Target, an Ig-like C2-type domain of human leucine-rich repeats and immunoglobulin-like domains protein 3: PSFLRPLLDRTVTKGETAVLQCIAGGSPPPKLNWTKDDSPLVVTERHFFAAGNQLLIIVDSDVSDAGKYTCEMSNTLGTERGNVRLS

Starting design, a 71-residue minibinder: SARARLDKSIRKLLKVFIAMARGDPKYVQFPEDRGFFKNAAIDLLRELIRSKKLSKAVKREARRALKIAQQ

Folding the sequences together gives this model.
């Protein structure tokens, strides 16, 4: 699999909605996972996923949401990882 | 309450989805991706409308946002 677009860091202020994107291509279509600071992402009611996990949306962002988010995409042909910093 | 906080957060999210569907460059940075973001917004709006966790008022707002996104 591959990233169809560059992964872009995001800066948001407290209370804003952050949209982290990981737009993936590949055949077979890859499965996507997100982690935060090299650990499993703690998903709360403020976290939303769209487009097969290609979008991670965090509403009403807080300082605790800041960190390194890693998008991992995999299919039978391999695995790719990319990082997005949220500030 | 927890319900009220969720409803407030979803209302903010609805505005974001409308912007995505309209191709707002804040979210759609490559013009080639306009369809991708529009479809993503529409799909999640449909999920919100189906949710049992959201108030009727918020789901009504989500239905209005869906109509706007589909234009």
């Amino acid at each position: 699999p591959s990233f169809l677009r560059p992964l872009l860091d995001r800066t948001v202020t407290k209370g804003e909605t952050a949209v982290l994107q990981c737009i993936a291509g590949g055949s077979p279509p890859p499965k996507l996972n997100w982690t935060k600071d090299d650990s499993p992402l703690v998903v709360t009611e403020r976290h939303f996923f769209a487009a097969g996990n290609q979008l991670l949306i965090i509403v009403d962002s807080d300082v605790s949401d800041a960190g390194k988010y890693t998008c991992e995409m995999s299919n039978t042909l391999g695995t790719e990882r990319g990082n997005v910093r949220l500030s | 309450s927890a319900r009220a906080r969720l409803d407030k957060s979803i209302r903010k999210l609805l505005k974001v989805f409308i912007a995505m569907a309209r191709g707002d460059p804040k979210y759609v940075q490559f013009p080639e991706d306009r369809g991708f973001f529009k479809n993503a917004a529409i799909d999640l709006l449909r999920e919100l409308i189906r949710s049992k966790k959201l108030s009727k008022a918020v789901k009504r707002e989500a239905r209005r946002a869906l109509k706007i996104a589909q234009q």

The site was a face of β-strands and their adjoining loops. Target Val19, Phe48, Leu55 and Ile57 offered a nonpolar surface, with charged residues such as Arg5, Arg10 and Asp60 around it. The binder met this face with two helices and the loop between them.

All structures and binding effects described here were predicted by computation, and none was measured. Each design was compared with the best so far, called the reference, beginning with the starting sequence.

## Design 1: F36I

The swap F36I, in helix 2, left predicted affinity about the same. Binder Phe36 had rested against target Ile23, Ala51, Gln54 and Leu55, whereas the smaller isoleucine only grazed Ile23 and Ala51. The ring's broad contact therefore seemed dispensable, but with no gain the reference stood.

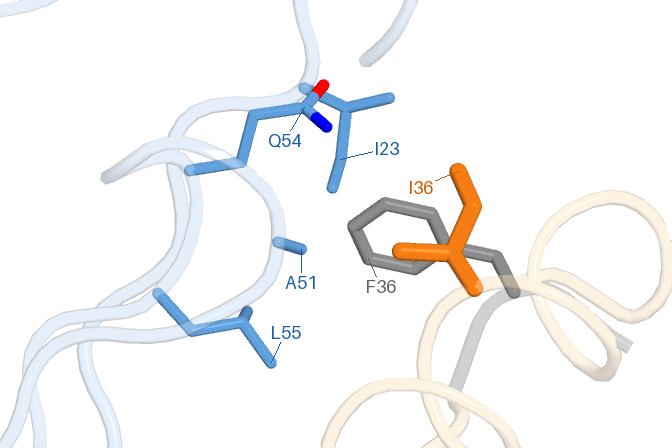
F36I is shown with the old side chain in gray, the new one in orange, and target Ile23, Ala51, Gln54 and Leu55 in blue. Here and below, any dashes link polar atoms that lie close in one sampled model; some don't hold up in repeat predictions, and the text doesn't count them.

## Design 2: L13I and F37H

Together, L13I and F37H were predicted to be harmless. In helix 1, Ile13 kept leucine's contacts with target Phe48 and Val59 and added Ile57. In helix 2, His37 stayed against target Leu55, lost Ile23, and replaced packing against Gln21 with a hydrogen bond. Gains and losses may have balanced, and neither swap was kept.

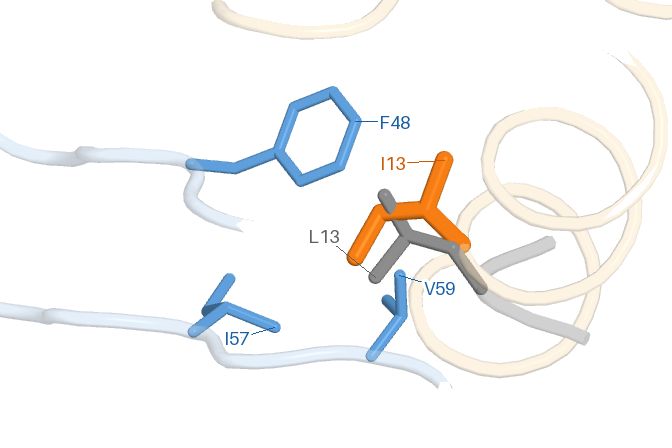
L13I is shown with target Phe48, Ile57 and Val59.

## Design 3: V16T and D33E

Predicted affinity held steady with V16T and D33E, leaving the reference in place. Threonine, shaped much like valine, preserved the helix 1 contact with target Thr17 and added a hydrogen bond to it. In helix 2, Glu33 formed the same salt bridge to target Arg5 as the shorter aspartate.

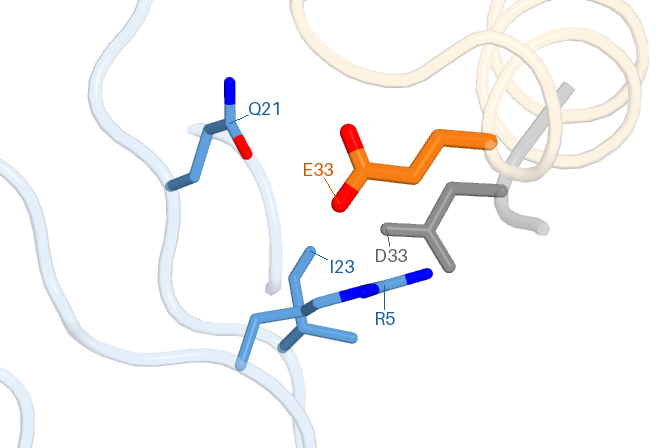
D33E is shown with target Arg5, Gln21 and Ile23.

## Design 4: I10R

I10R, in helix 1, was neutral by the score and was not retained. Like isoleucine, the arginine lay against target Phe48, and it also hydrogen-bonded to the backbone of target Glu45. Arginine has a long hydrocarbon stem, which probably stood in for the nonpolar side chain.

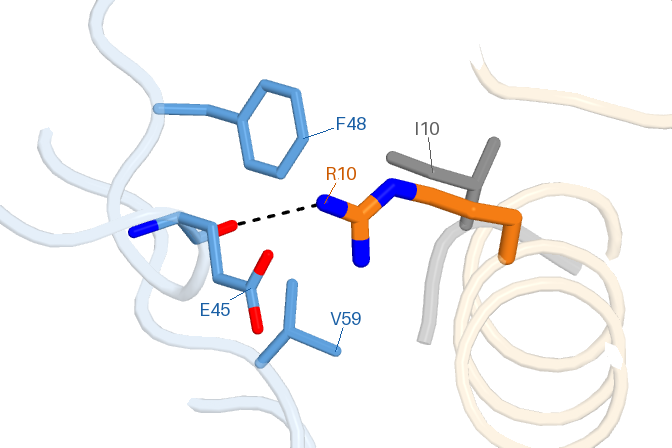
I10R is shown with target Glu45, Phe48 and Val59.

## Design 5: Q29M and E32I

Combining Q29M with E32I made little difference to predicted affinity. Met29, in the binder loop, touched target Leu8 as glutamine had, while position 32 in helix 2 only brushed target Arg5 before and after. The more hydrophobic side chains found no new partners, and neither was kept.

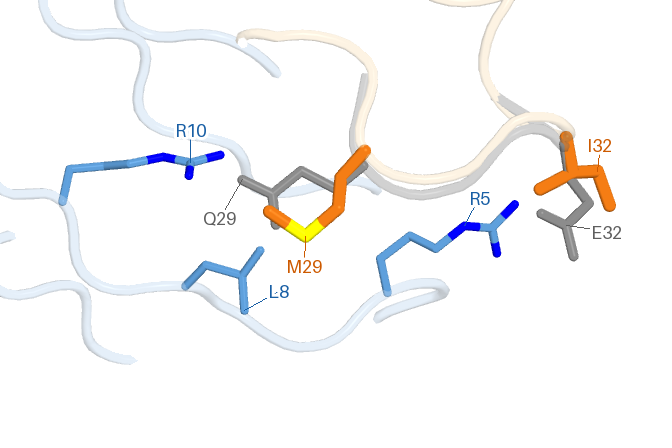
Q29M and E32I are shown with target Arg5, Leu8 and Arg10.

## Design 6: K15P and Q29D

With K15P and Q29D, predicted affinity rose, and this design became the reference. Asp29 kept the contact with target Leu8 and added a salt bridge to Arg10 and a hydrogen bond to Gln21. Position 15, in helix 1, had no lasting target contact as lysine or proline, although other residues of that helix gained contacts with target Glu45, Phe48 and Val59.

The new charge pair offered one explanation. However, proline restricts the backbone and might have adjusted how the helix sat. Because the swaps came together, neither could be credited alone.

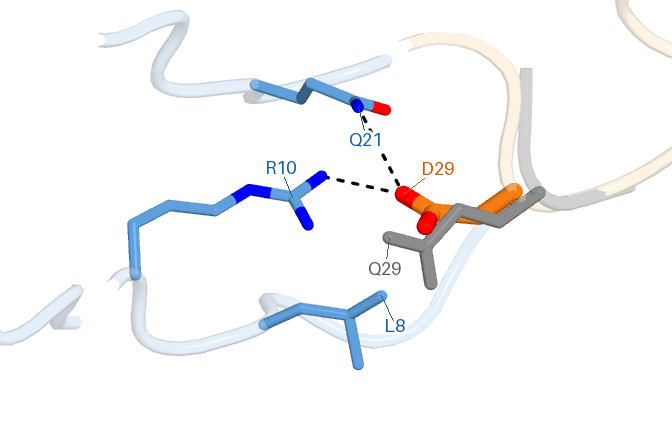
Q29D is shown with target Leu8, Arg10 and Gln21.

## Design 7: D29H

D29H was predicted to be harmless. Histidine still touched target Leu8 but lost both the salt bridge to Arg10 and the hydrogen bond to Gln21. This argued against those bonds being the sole source of the preceding gain, though new packing elsewhere, on target Ile23 and Ile57, may have compensated. The reference kept Asp29.

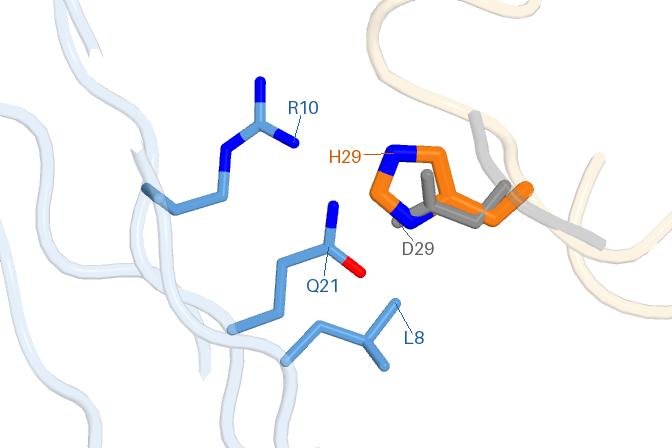
D29H is shown with target Leu8, Arg10 and Gln21.

## Design 8: F36R

After F36R, predicted affinity was essentially unchanged. Arginine retained only the ring's packing against target Ile23 and brought a positive charge near target Arg5, while binder Ala40 gained contact with target Ala51. The contacts did not explain why lost packing and like charges cost so little. Phe36 stayed.

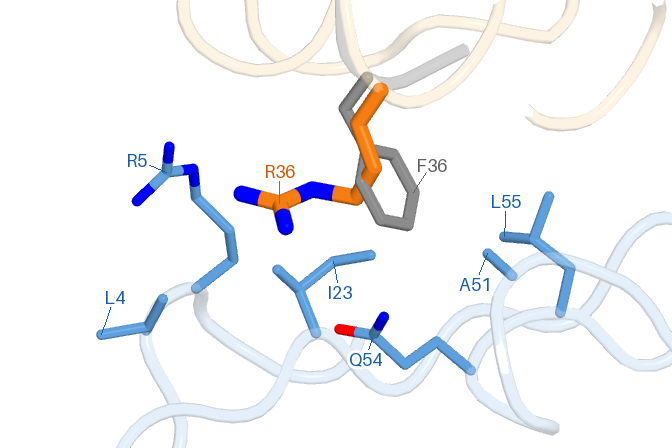
F36R is shown with target Arg5, Ile23, Ala51, Gln54 and Leu55.

## Design 9: A40F

Predicted affinity fell with A40F, in helix 2, and the swap was dropped. Alanine had lightly touched target Ala50, Ala51 and Leu55. Phenylalanine packed against Ala50 and Leu55, but other binder residues lost contacts with target Gln21, Glu45 and Gln54. A bulky ring in this close space may have nudged the binder out of position.

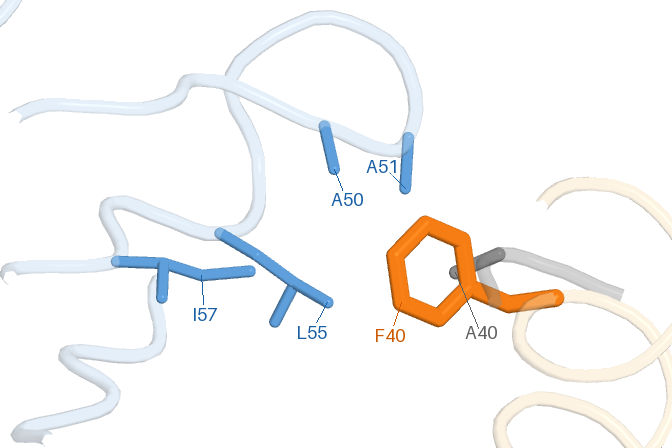
A40F is shown with target Ala50, Ala51, Leu55 and Ile57.

## Design 10: K26R

The loop swap K26R came out about level with the reference and was not kept. Lys26 had formed a salt bridge with target Glu16, whereas arginine, despite its matching charge, found no steady partner. The bridge apparently contributed little, as is common where water competes for charged groups.

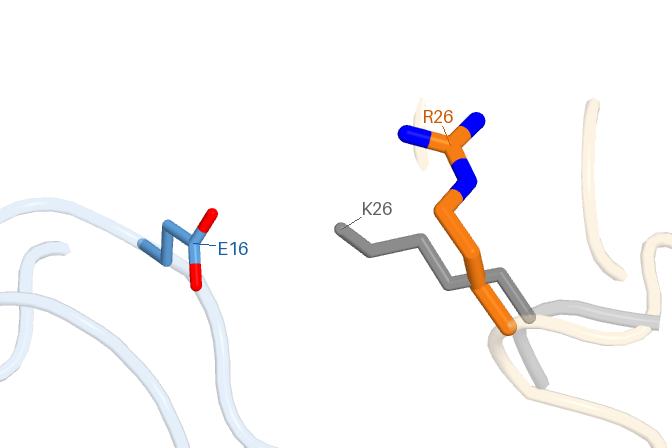
K26R is shown with target Glu16.

## Design 11: I10W and V16L

The design carrying I10W and V16L was far inferior by the score and was discarded. Trp10 still lay against target Phe48 and Leu16 against target Thr17, so the contacts did not explain the loss. Tryptophan's bulk or leucine's different branching could have disturbed the fit of helix 1, but the two effects could not be separated.

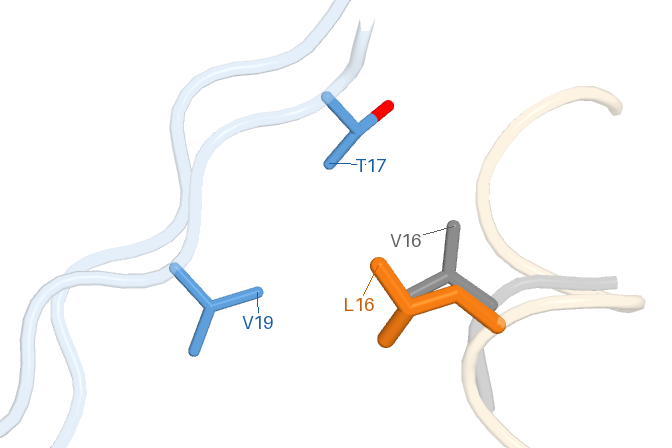
V16L is shown with target Thr17 and Val19.

## Design 12: F17L

F17L, in helix 1, was predicted to be helpful and joined K15P and Q29D in the reference. Phenylalanine had packed against target Ile57, which leucine scarcely reached. Binder Leu13 now contacted Ile57 instead, while binder Lys12 and Met20 lost their packing on target Val59 and Val19, respectively. The smaller residue may have let the helix settle more comfortably, though the contacts alone did not account for the gain.

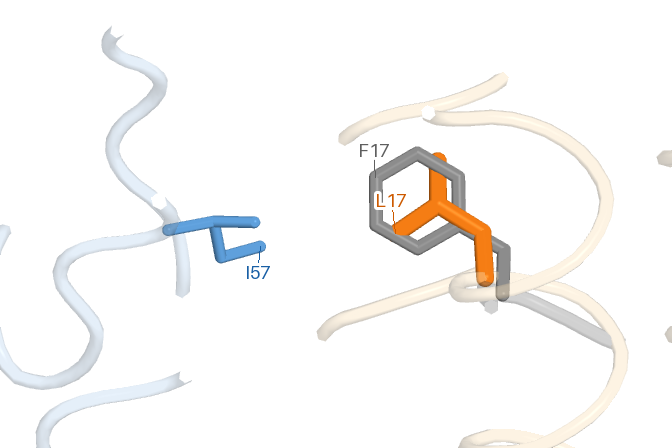
F17L is shown with target Ile57.

## Design 13: F37Y

Predicted affinity hardly moved with F37Y, so Phe37 remained. Tyrosine kept the contact with target Leu55 but not Gln21, and the binder loop lost its hydrogen bonds to target Gln21 and its salt bridge to Glu16. These polar links again appeared expendable.

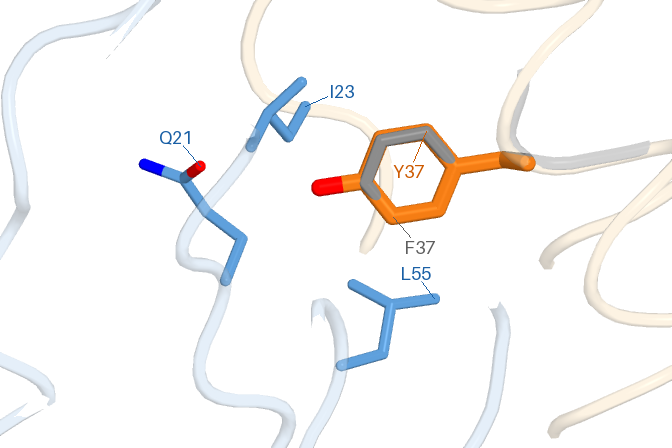
F37Y is shown with target Gln21, Ile23 and Leu55.

## Design 14: V16I and E32D

V16I and E32D were jointly neutral by the score and were not carried forward. Isoleucine, branched at the β-carbon like valine, maintained the packing against target Thr17. Binder Glu32 lay against target Arg5 in this reference, and the shorter aspartate only skimmed it, at no evident cost to the pair.

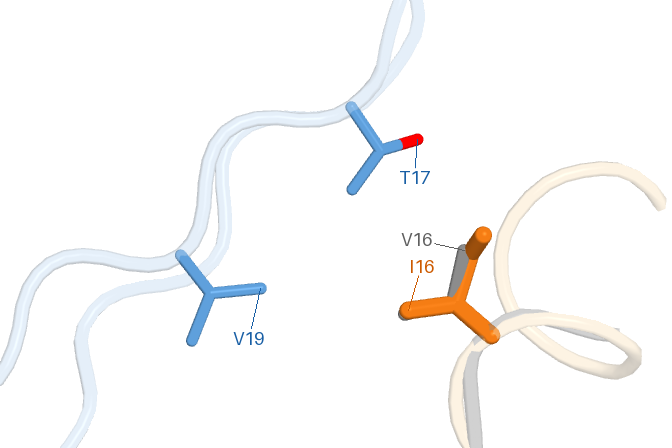
V16I is shown with target Thr17 and Val19.

## Design 15: R5F

R5F, early in helix 1, left predicted affinity about where it was. Binder Arg5 had touched target Glu45 without forming a salt bridge, and phenylalanine did likewise. Positive charge seemed unnecessary here, and the reference was unchanged.

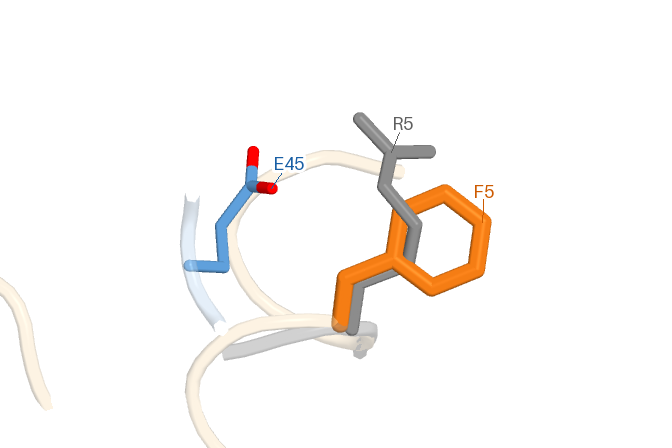
R5F is shown with target Glu45.

## Design 16: F37M

The swap F37M was predicted to be harmless but was not adopted. Flexible methionine reached target Gln21 and Leu55, as the ring had. Every residue tried at binder position 37 touched target Leu55, suggesting that covering this spot mattered more than aromatic character.

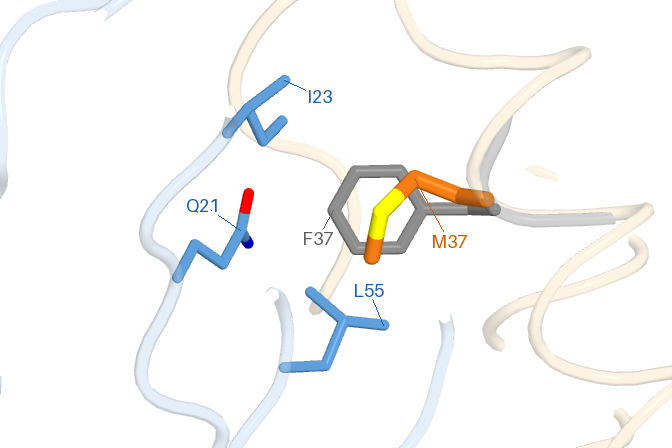
F37M is shown with target Gln21, Ile23 and Leu55.

## Design 17: V16W

With V16W, predicted affinity fell steeply, and Val16 was retained. Valine had touched only target Thr17, while tryptophan also reached Val19. As a lone swap, this tied the loss to position 16. The large ring probably fitted poorly between helix and target despite its extra contact.

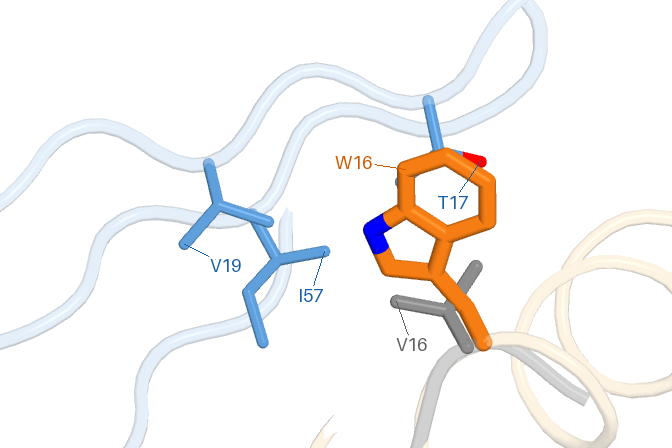
V16W is shown with target Thr17, Val19 and Ile57.

## Design 18: E47R

Reversing a helix 2 charge through E47R had no clear effect on predicted affinity. Glutamate had lacked a stable target partner, whereas arginine hydrogen-bonded to the backbone of target Phe49. Ordering a long, flexible side chain may have cost as much as the bond returned. Glu47 stayed.

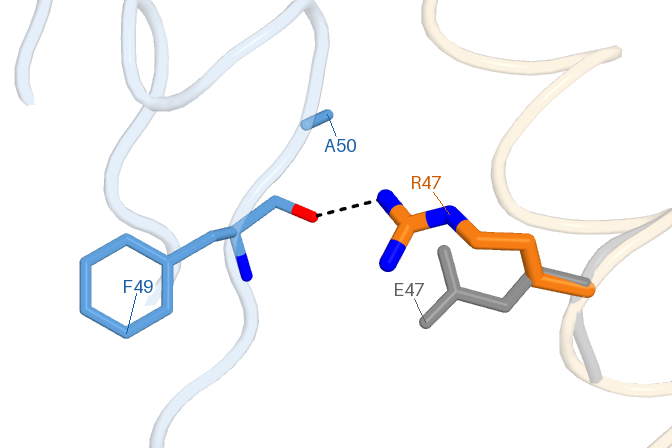
E47R is shown with target Phe49 and Ala50.

## Design 19: V16N and K26N

For V16N with K26N, predicted affinity was lower, and neither swap was kept. Asn16 preserved the contact with target Thr17 and added a hydrogen bond, while Asn26 lost the salt bridge to target Glu16. K26R had shed that bridge without penalty, so suspicion leaned toward Asn16, which lacks valine's β-branch. Neither swap was tested alone, however.

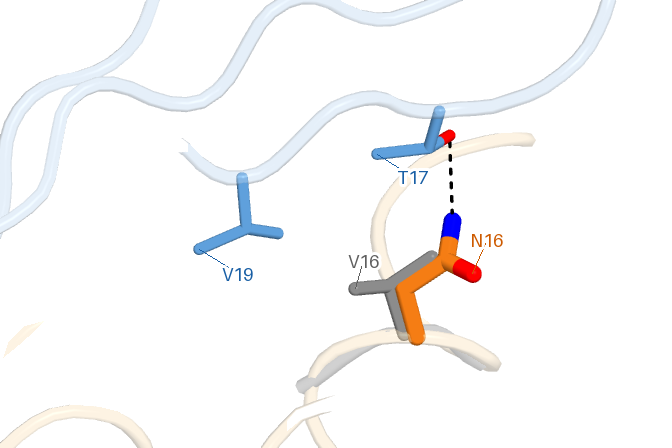
V16N is shown with target Thr17 and Val19.

## The final design and what the target favored

The best design overall was design 12, which carried K15P, F17L and Q29D. It was far superior to the start by the score, and its interface was predicted with confidence.

Final sequence: SARARLDKSIRKLLPVLIAMARGDPKYVDFPEDRGFFKNAAIDLLRELIRSKKLSKAVKREARRALKIAQQ

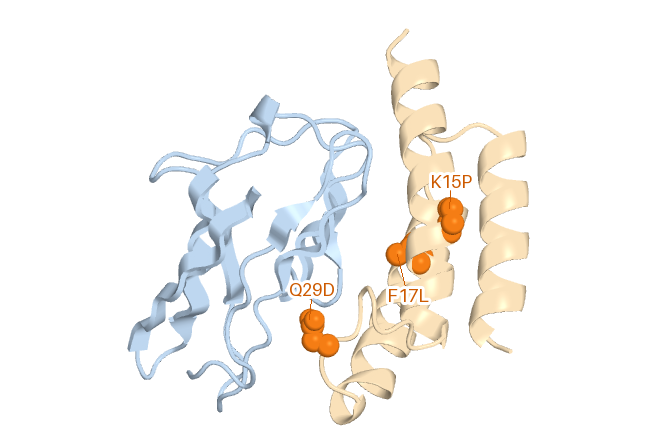
The whole final complex is shown with the target in pale blue, the binder in pale orange, and side chains that differ from the start as orange spheres.

The predictions favored a largely nonpolar interface built from side chains of fitting size. On helix 1, Ile10 covered target Phe48, and Leu13 spanned target Phe48, Ile57 and Val59. Position 16, against target Thr17, appeared to need a compact β-branched residue: valine, or the threonine and isoleucine tolerated in paired swaps. Leucine was preferred to phenylalanine at 17. On helix 2, Phe36 and Phe37 covered the area around target Leu55 but accepted varied replacements, while position 40 did better as a small alanine.

Around this patch, the favored design paired binder Lys12 with target Asp60, binder Asp33 with target Arg5, and binder Asp29 with target Arg10. Pro15 and Asp29 were favored as a combination, although histidine served about as well at 29, and extra hydrogen bonds elsewhere brought no clear benefit. The predictions argued against bulky rings at binder positions 16 and 40, and against the combinations I10W with V16L and V16N with K26N.